The target is a bacterial TetR/AcrR family transcriptional regulator.

Target sequence: MARSIKRARSRLPLSRDRVLAAALALADEGGIDALAMRRIGDALGVEAMALYRHVANKDDLIGGIVDLVFAEIYAPPSGVDWKTAMRERAVSMREALSRHPWAVVLMESRPSPGPAYLAHHDAVLGNLRTAGFDVADAAHAYSLLDSYVYGFAMTHTNMPSHPQSPEEHEAVGRQVLAPFAPNAYPYLVEWLTENAMKPGYDYIHEFDYGIEFILDGLERARTTSTSAPTAR

Starting minibinder sequence: GGGDDDDDATEERARLLLQEWILWLANLLEQHALMARIRALKAEGRPGNQERIEELAEEMFERQRDYQREAAAIEERRAAA

Predicted complex (target, then binder):
Amino acid sequence: MARSIKRARSRLPLSRDRVLAAALALADEGGIDALAMRRIGDALGVEAMALYRHVANKDDLIGGIVDLVFAEIYAPPSGVDWKTAMRERAVSMREALSRHPWAVVLMESRPSPGPAYLAHHDAVLGNLRTAGFDVADAAHAYSLLDSYVYGFAMTHTNMPSHPQSPEEHEAVGRQVLAPFAPNAYPYLVEWLTENAMKPGYDYIHEFDYGIEFILDGLERARTTSTSAPTAR
Amino acid sequence: GGGDDDDDATEERARLLLQEWILWLANLLEQHALMARIRALKAEGRPGNQERIEELAEEMFERQRDYQREAAAIEERRAAA
Repeated sequence: MARSIKRARSRLPLSRDRVLAAALALADEGGIDALAMRRIGDALGVEAMALYRHVANKDDLIGGIVDLVFAEIYAPPSGVDWKTAMRERAVSMREALSRHPWAVVLMESRPSPGPAYLAHHDAVLGNLRTAGFDVADAAHAYSLLDSYVYGFAMTHTNMPSHPQSPEEHEAVGRQVLAPFAPNAYPYLVEWLTENAMKPGYDYIHEFDYGIEFILDGLERARTTSTSAPTAR
Repeated sequence: GGGDDDDDATEERARLLLQEWILWLANLLEQHALMARIRALKAEGRPGNQERIEELAEEMFERQRDYQREAAAIEERRAAA
């Protein structure tokens, strides 16, 4: 009796933030399909009906946890160099999507953005506009960067393990090449043996290369756009 | 069994690992195709597209679940080999 009352009094009151945090943890553990109001209630020690004081329905809950994922992503402050800010944002976004792999599909498919989404993208656009990108180029920049990071996250998430020993690495190479005539695909074989299956290869390094390539290209496009008036 | 089984086990684990990579690639290509269709419908900007977008998103989740189940089964067999 007294211990039960004391434990209840030591808990924080139920709130939207607590409901969303519990839902986020469940989604991370079992995917978006694992979300059920009963499970969230169980995790919080409340009846499922109590949750509806804080979220309107399951769709509101899902929108809320997606917006929490956006809130984890670095939003550029005013006055930070755009290339530095976009690089930090890209890394932050990759890391958030690694923690929440279910989020990519929902970020792309949901009809209504939440407040963290809106604030985040306003900050990104503001950083690019102050750096001298016109509106069209700023839209291209964030579209290119987001498309790359989402594609990388989808590729990297659930990627199978690499061979765990030199013997296994050699055996995988034999299995890949066995159905093909010798020299049928010389450049694919070269890439497999010297890059993709090389011991110590980490796909994460492709991310850094891709981001720097995009940023360098955006810098050149901005300079060409702003530096030379066309012939009149 | 005995000492000869070590080489056979290595080849079997390698075959299963390659099978897992092929399955991963097939699922990845499907996921990108579905996402591209979602993005195309969003770019049109019509409210009537939202039902189709949600169908495609549900298909992505269903296929991802199927992939994860099949990949886990292969990984279990590979660990047992």

All structures and binding outcomes described here are computed predictions, with none measured experimentally.

## Trial 1

Swapping binder Thr10 to Ile and Trp24 to Phe leaves predicted binding unchanged. Ile10 rests against target Glu167, as threonine does. Phe24 cannot donate tryptophan's hydrogen bond to the target's Thr155 backbone, but still covers Thr155, Met159 and Pro160 and adds Asn158, suggesting that a smaller ring suffices. The starting design remains the current lead.

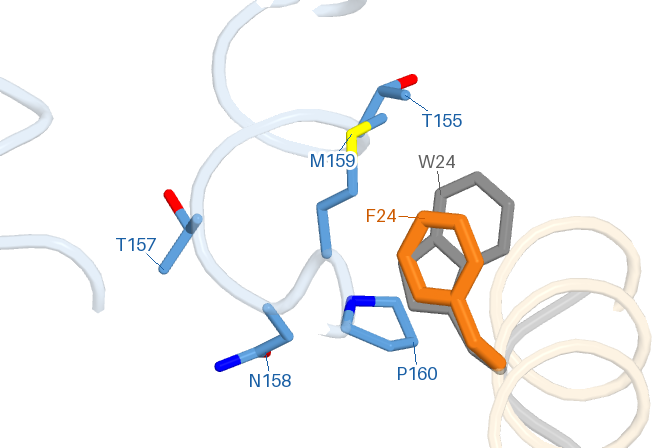
Binder Trp24 to Phe near target Thr155, Asn158, Met159 and Pro160, with the old side chain gray, the new one orange and target residues blue. The close-ups each come from a single predicted structure, whose polar contacts are dashed; the description keeps to bonds found in a majority of the models.

## Trial 2

With binder Thr10 changed to Arg and Arg65 to Tyr, the predicted effect is neutral. Arg10 gains a salt bridge to target Glu167, while Tyr65 gives up the one to target Asp33. Binder Glu11 and Arg13 also lose their salt bridges, so gains and losses may offset each other. Neither swap is kept.

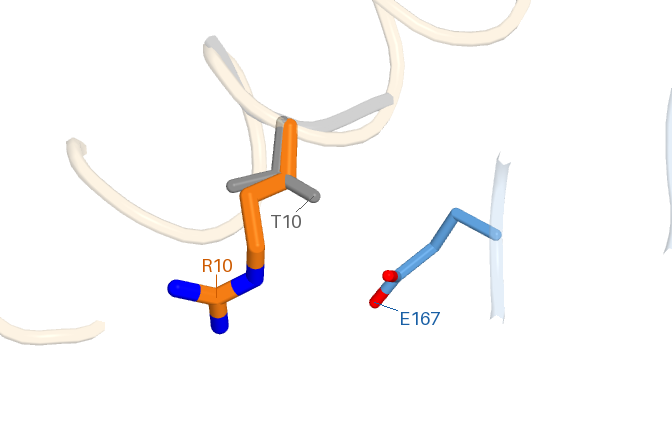
Binder Thr10 to Arg beside target Glu167, with the old binder superimposed on the new pose.

## Trial 3

Changing binder Ile53 to Gln and Gln68 to His is expected to reduce affinity. Gln53 replaces isoleucine's packing against target Ser109 with a hydrogen bond to its backbone, and His68 preserves the bond to target Asn158. The cost may lie in that lost packing or farther away, where binder Lys42 and Arg78 lose hydrogen bonds to target Glu108 and Ser161, respectively. The current lead stands.

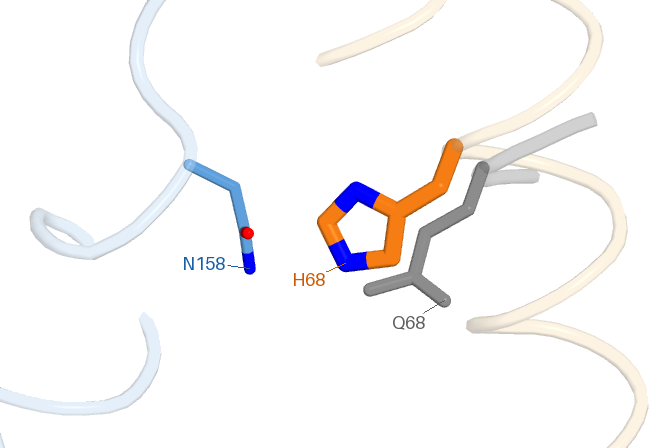
Binder Gln68 to His next to target Asn158.

## Trial 4

The binder swaps Lys42 to Asp and Gln68 to Arg greatly reduce predicted binding. Arg68 still bonds to target Asn158, but Asp42 touches target Ser109 instead of bonding to the Glu108 backbone. A short, acidic side chain plausibly suits this spot poorly, since it cannot donate that bond and shares the glutamate's charge, although Arg68 may also contribute. Both swaps are discarded.

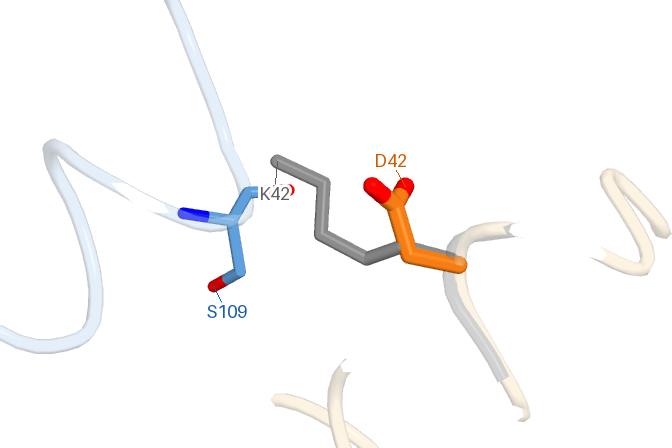
Binder Lys42 to Asp near target Ser109, with the old binder overlaid on the new pose.

## Trial 5

After swapping Glu11 to Gln and Ala57 to Gly, the binder is less likely to bind, by the model. Neutral Gln11 loses the salt bridge to target Arg174 and the hydrogen bond to Gln175. Gly57, like alanine, only grazes target Val105 and Ser109, but its flexibility could destabilize the binder's second helix. This trial cannot separate the effects, and neither swap is retained.

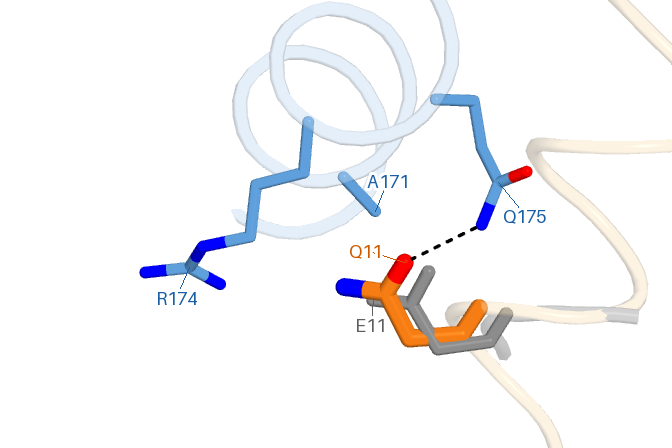
Binder Glu11 to Gln opposite target Ala171, Arg174 and Gln175.

## Trial 6

Binder Glu11 to Gln, now paired with Arg39 to Lys, is predicted to be harmless. The salt bridges to target Arg174 and Glu108 disappear, though Gln11 has a backbone hydrogen bond with target Gln175. These bridges therefore seem dispensable, which points toward Gly57 as the likelier liability in trial 5. The starting design stays in the lead.

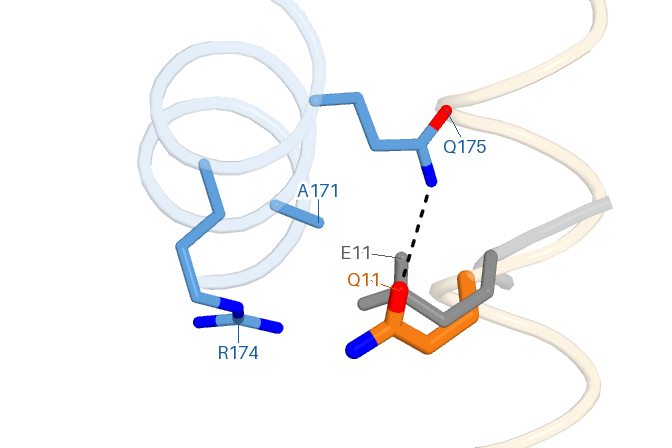
Binder Glu11 to Gln alongside target Ala171, Arg174 and Gln175.

## Trial 7

Swapping binder Trp24 to Phe and Leu28 to Asn improves predicted binding. Phe24 again lies across target Thr155 and Asn158 through Pro160. Where leucine simply leans on target Met154 and Thr155, Asn28 hydrogen bonds to Thr155, and binder His32 now does too. Since Phe24 brings no evident gain in trial 1, polar pairing with this threonine is the likelier explanation, perhaps assisted by the smaller ring. Both swaps enter the current lead.

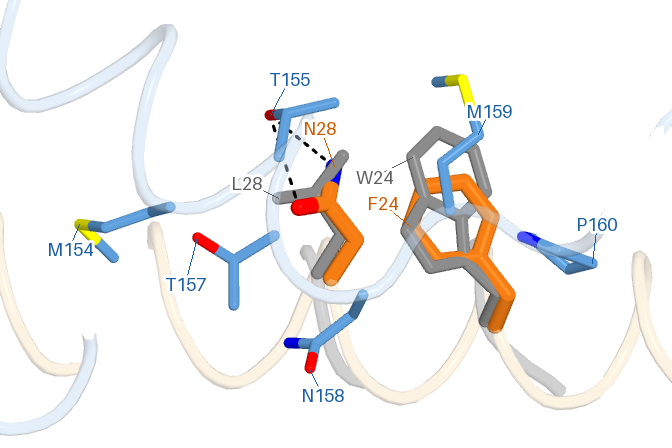
Binder Trp24 to Phe and Leu28 to Asn near target Met154, Thr155, Asn158, Met159 and Pro160.

## Trial 8

For binder Leu18 to Val with Glu54 to Thr, the predicted effect is positive. Val18 keeps leucine's contacts with target Gln175 and Val176 and adds Val172, while Thr54 loses a marginal contact with target Pro111. Binder Leu17 and Leu25 also reach target His162 and Trp191, respectively. The compact valine may let the first helix seat more closely, though removing the charge at position 54 could matter too. Both swaps are carried forward.

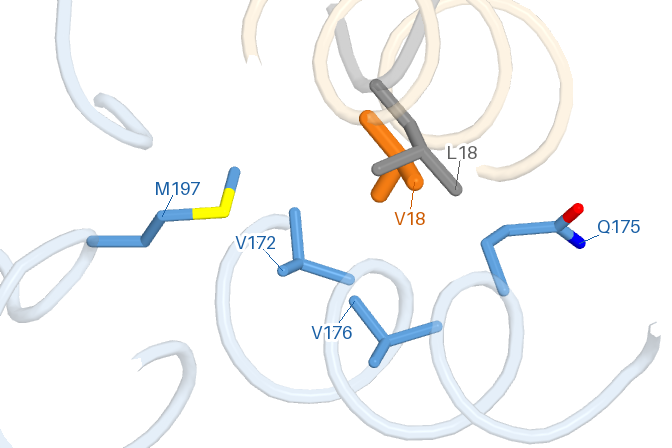
Binder Leu18 to Val among target Val172, Gln175, Val176 and Met197.

## Trial 9

Changing binder Ala57 to Lys and Gln64 to Ser is predicted to be harmful. Lys57 reaches target Val105 and Leu106, but brings a charge to a nonpolar patch. Ser64 appears too short to keep glutamine's hydrogen bond to target Asn158, and binder Gln50 loses its bond to the target's Ser109 backbone. Either swap could be responsible, and both are dropped.

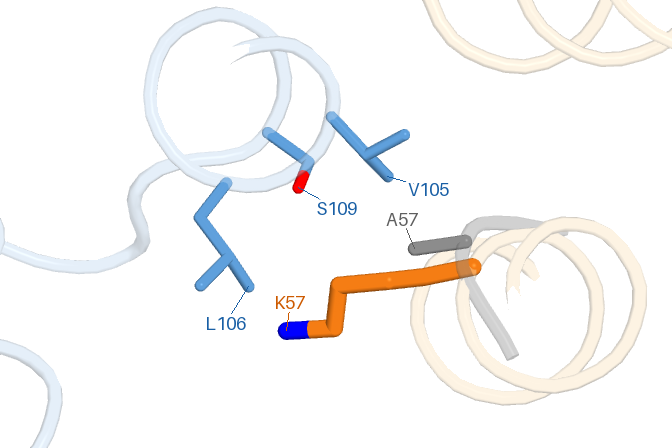
Binder Ala57 to Lys facing target Val105, Leu106 and Ser109.

## Trial 10

The binder receives Ala26 to Ile, His32 to Gly, Lys42 to Ala and Phe61 to Gln, and predicted binding is sharply reduced. Position 26 has no stable target contact before or after. Gly32 abandons target Gly151, Met154 and Thr155, and Ala42 releases target Glu108. Polar Gln61 largely loses phenylalanine's hold on the hydrophobic patch of target Ile32, Val105 and Leu106. These losses probably add up, but their shares are unknown. The current lead is retained.

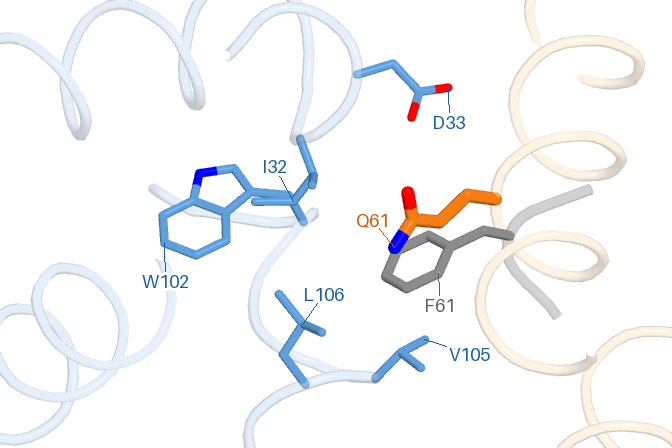
Binder Phe61 to Gln near target Ile32, Asp33, Trp102, Val105 and Leu106.

## Trial 11

Together, binder Phe24 to Trp, Gln31 to Met, Arg39 to Met and Ala57 to Arg have a strongly negative predicted effect. Trp24 keeps the same partners, and position 31 stays peripheral. Met39 loses arginine's salt bridge to target Glu108 and its hydrogen bonds to Ser143 and Ser147. Arg57 gains contacts with target Val105, Leu106 and Ser109, yet its bulk may disturb the fit. Positions 39 and 57 are thus the main suspects, and none of the swaps is kept.

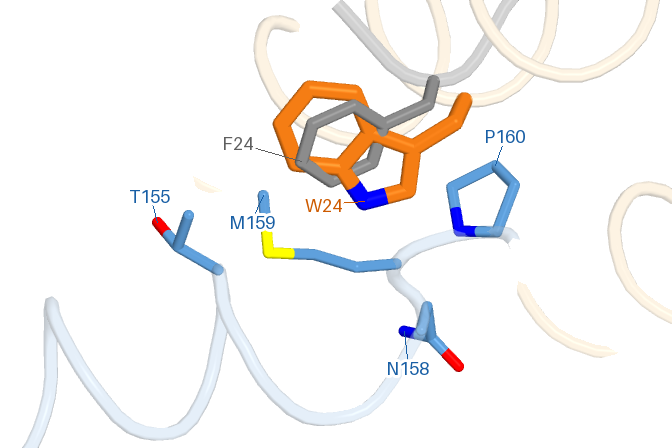
Binder Phe24 to Trp against target Thr155, Asn158, Met159 and Pro160.

## Trial 12

With Trp21 to Met and Ala57 to Ile, the binder is far less likely to bind, by the model. Met21 still touches target Pro160, Ala196 and Met197 and adds Leu192, but loses Met159, His162 and the hydrogen bond to the Ser161 backbone. A flexible chain may be a poor substitute for the broad indole ring. Ile57 presses on target Val105 and Ser109 while binder Gln50 again loses its Ser109 bond, so crowding may contribute. Both swaps are rejected.

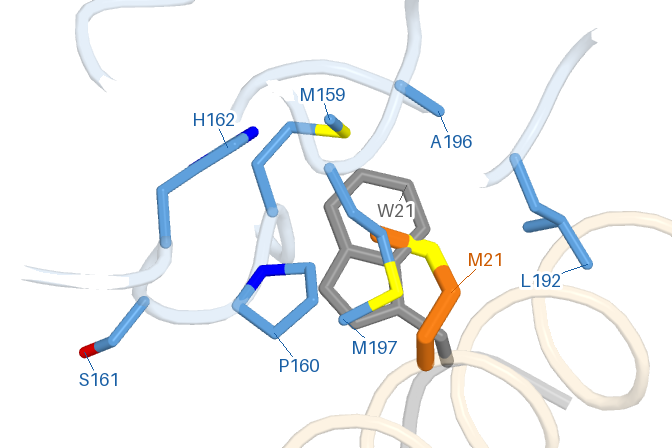
Binder Trp21 to Met amid target Met159, Pro160, Ser161, His162, Leu192, Ala196 and Met197.

## Trial 13

Binder Leu17 to Phe and Gln64 to Asn are expected to leave affinity about the same. Phe17 exchanges target His162 for Pro160 and Val172, and Asn64 preserves the bond to target Asn158 that serine loses. Binder Gln68 and Glu75 gain hydrogen bonds, while binder Trp21 loses its bond to target Ser161, suggesting a roughly even trade. The current lead does not change.

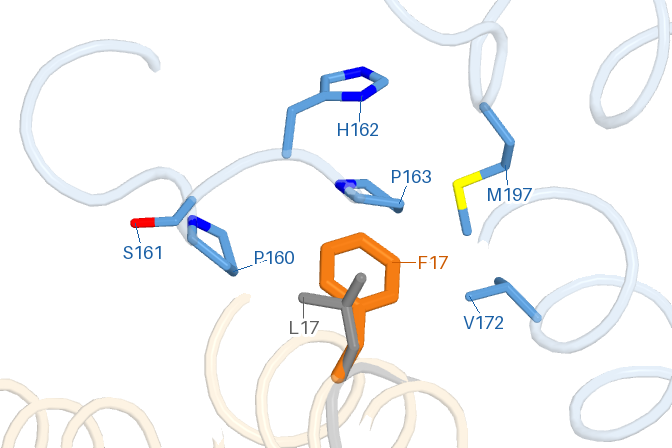
Binder Leu17 to Phe near target Pro160, His162, Pro163, Val172 and Met197.

## Trial 14

When binder Arg13 goes to Glu and Arg39 to Lys, predicted binding is unchanged. Glu13 replaces a salt bridge to target Glu168 with a close approach of like charges, which is apparently tolerated. Lys39 loses target Glu108 and Ser143 but still bonds to Ser147. As in trial 6, lysine seems an adequate substitute for this arginine. Neither swap is adopted.

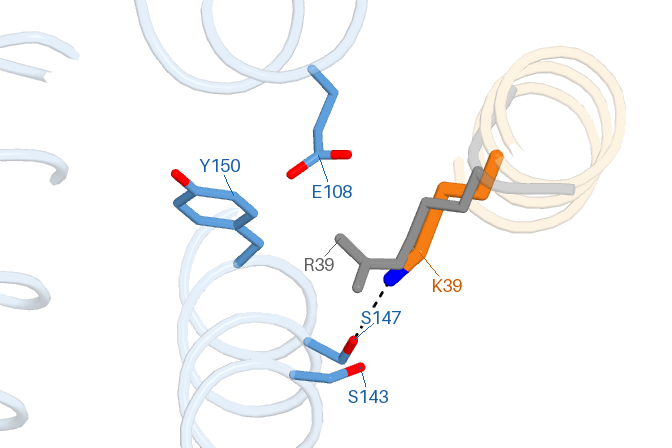
Binder Arg39 to Lys beside target Glu108, Ser143, Ser147 and Tyr150.

## Trial 15

Swapping binder Thr10 to Asp, Trp21 to Met, Asn27 to Tyr and His32 to Ala is expected to reduce affinity greatly. Asp10 loosens contact with the target's acidic Glu167 and Glu168, and position 27 remains marginal. Met21 only brushes the target, Ala32 has no lasting contact, and binder Asn28 loses its bond to target Thr155. The parallels with trials 10 and 12 implicate Trp21 and His32 without isolating either. The swaps are discarded.

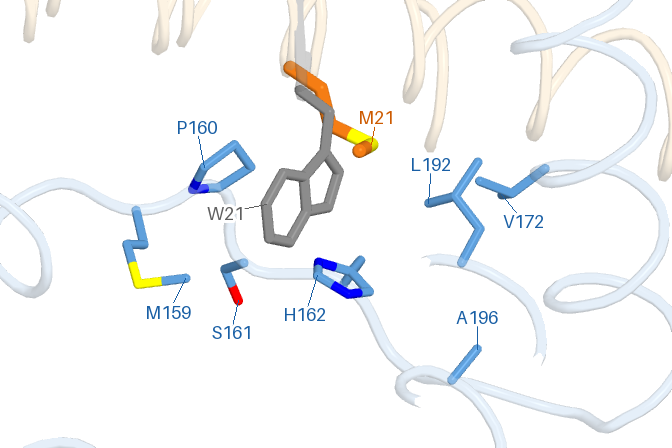
Binder Trp21 to Met near target Met159, Pro160, Ser161, His162 and Val172.

## Trial 16

The combination of binder Asn27 to His, Leu29 to Ala, Glu75 to Arg and Arg78 to Tyr is predicted to be helpful. Whereas Glu75 only skims target Ser161, Arg75 hydrogen bonds to the target's Met159 backbone. Tyr78 trades a bond to target Ser161 and a salt bridge with Glu168 for packing and a hydrogen bond against that glutamate. Positions 27 and 29 still make little or no contact, so the gain may arise near the end of the second helix, though no swap is tested alone. All four join the current lead.

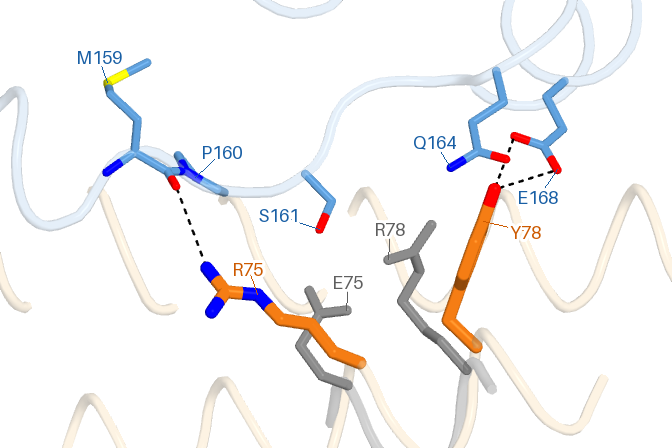
Binder Arg78 to Tyr and Glu75 to Arg near target Met159, Ser161 and Glu168.

## Final design

The design from trial 16 is the best overall, with predicted binding greatly improved over the start. It carries Leu18 to Val, Trp24 to Phe, Asn27 to His, Leu28 to Asn, Leu29 to Ala, Glu54 to Thr, Glu75 to Arg and Arg78 to Tyr.

Final sequence: GGGDDDDDATEERARLLVQEWILFLAHNAEQHALMARIRALKAEGRPGNQERITELAEEMFERQRDYQREAAAIRERYAAA

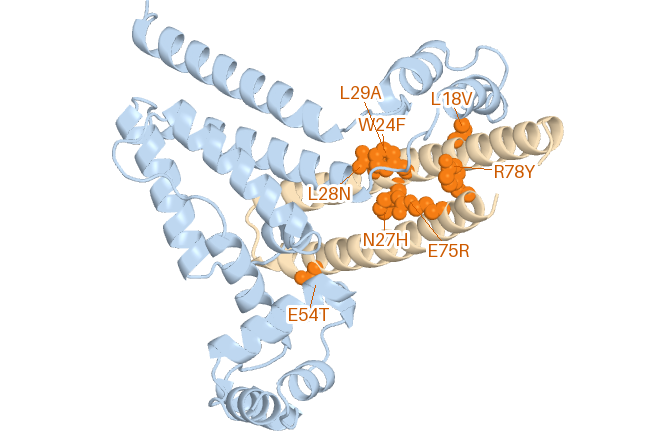
The final complex, with the target pale blue, the binder pale orange and side chains that differ from the start shown as orange spheres.

Because every trial combines swaps, preferences at single positions are inferences. On the binder's first helix, the predictions favor tryptophan at 21 and an aromatic ring at 24 against the target loop around Met159 and Pro160, with leucine or phenylalanine at 17 and a compact hydrophobic residue at 18. They also favor Asn28 and His32 as hydrogen bond partners for target Thr155, and long, positive side chains at 39 and 42 near target Glu108.

On the second helix, they favor Phe61 over target Ile32, Val105 and Leu106, Gln50 and Ile53 beside target Ser109, and an amide at 64 for target Asn158. Arg75 and Tyr78 appear to suit the target's Met159 backbone and Glu168. The salt bridges from binder positions 11, 13 and 65 seem less important.

The predictions disfavor trimming binder Trp21 or His32, removing the positive charge at 39 or 42, making 61 polar, or enlarging Gln68. Every variant that replaces Ala57 has reduced predicted binding, even when the new side chain adds contacts, so alanine is the favored choice there.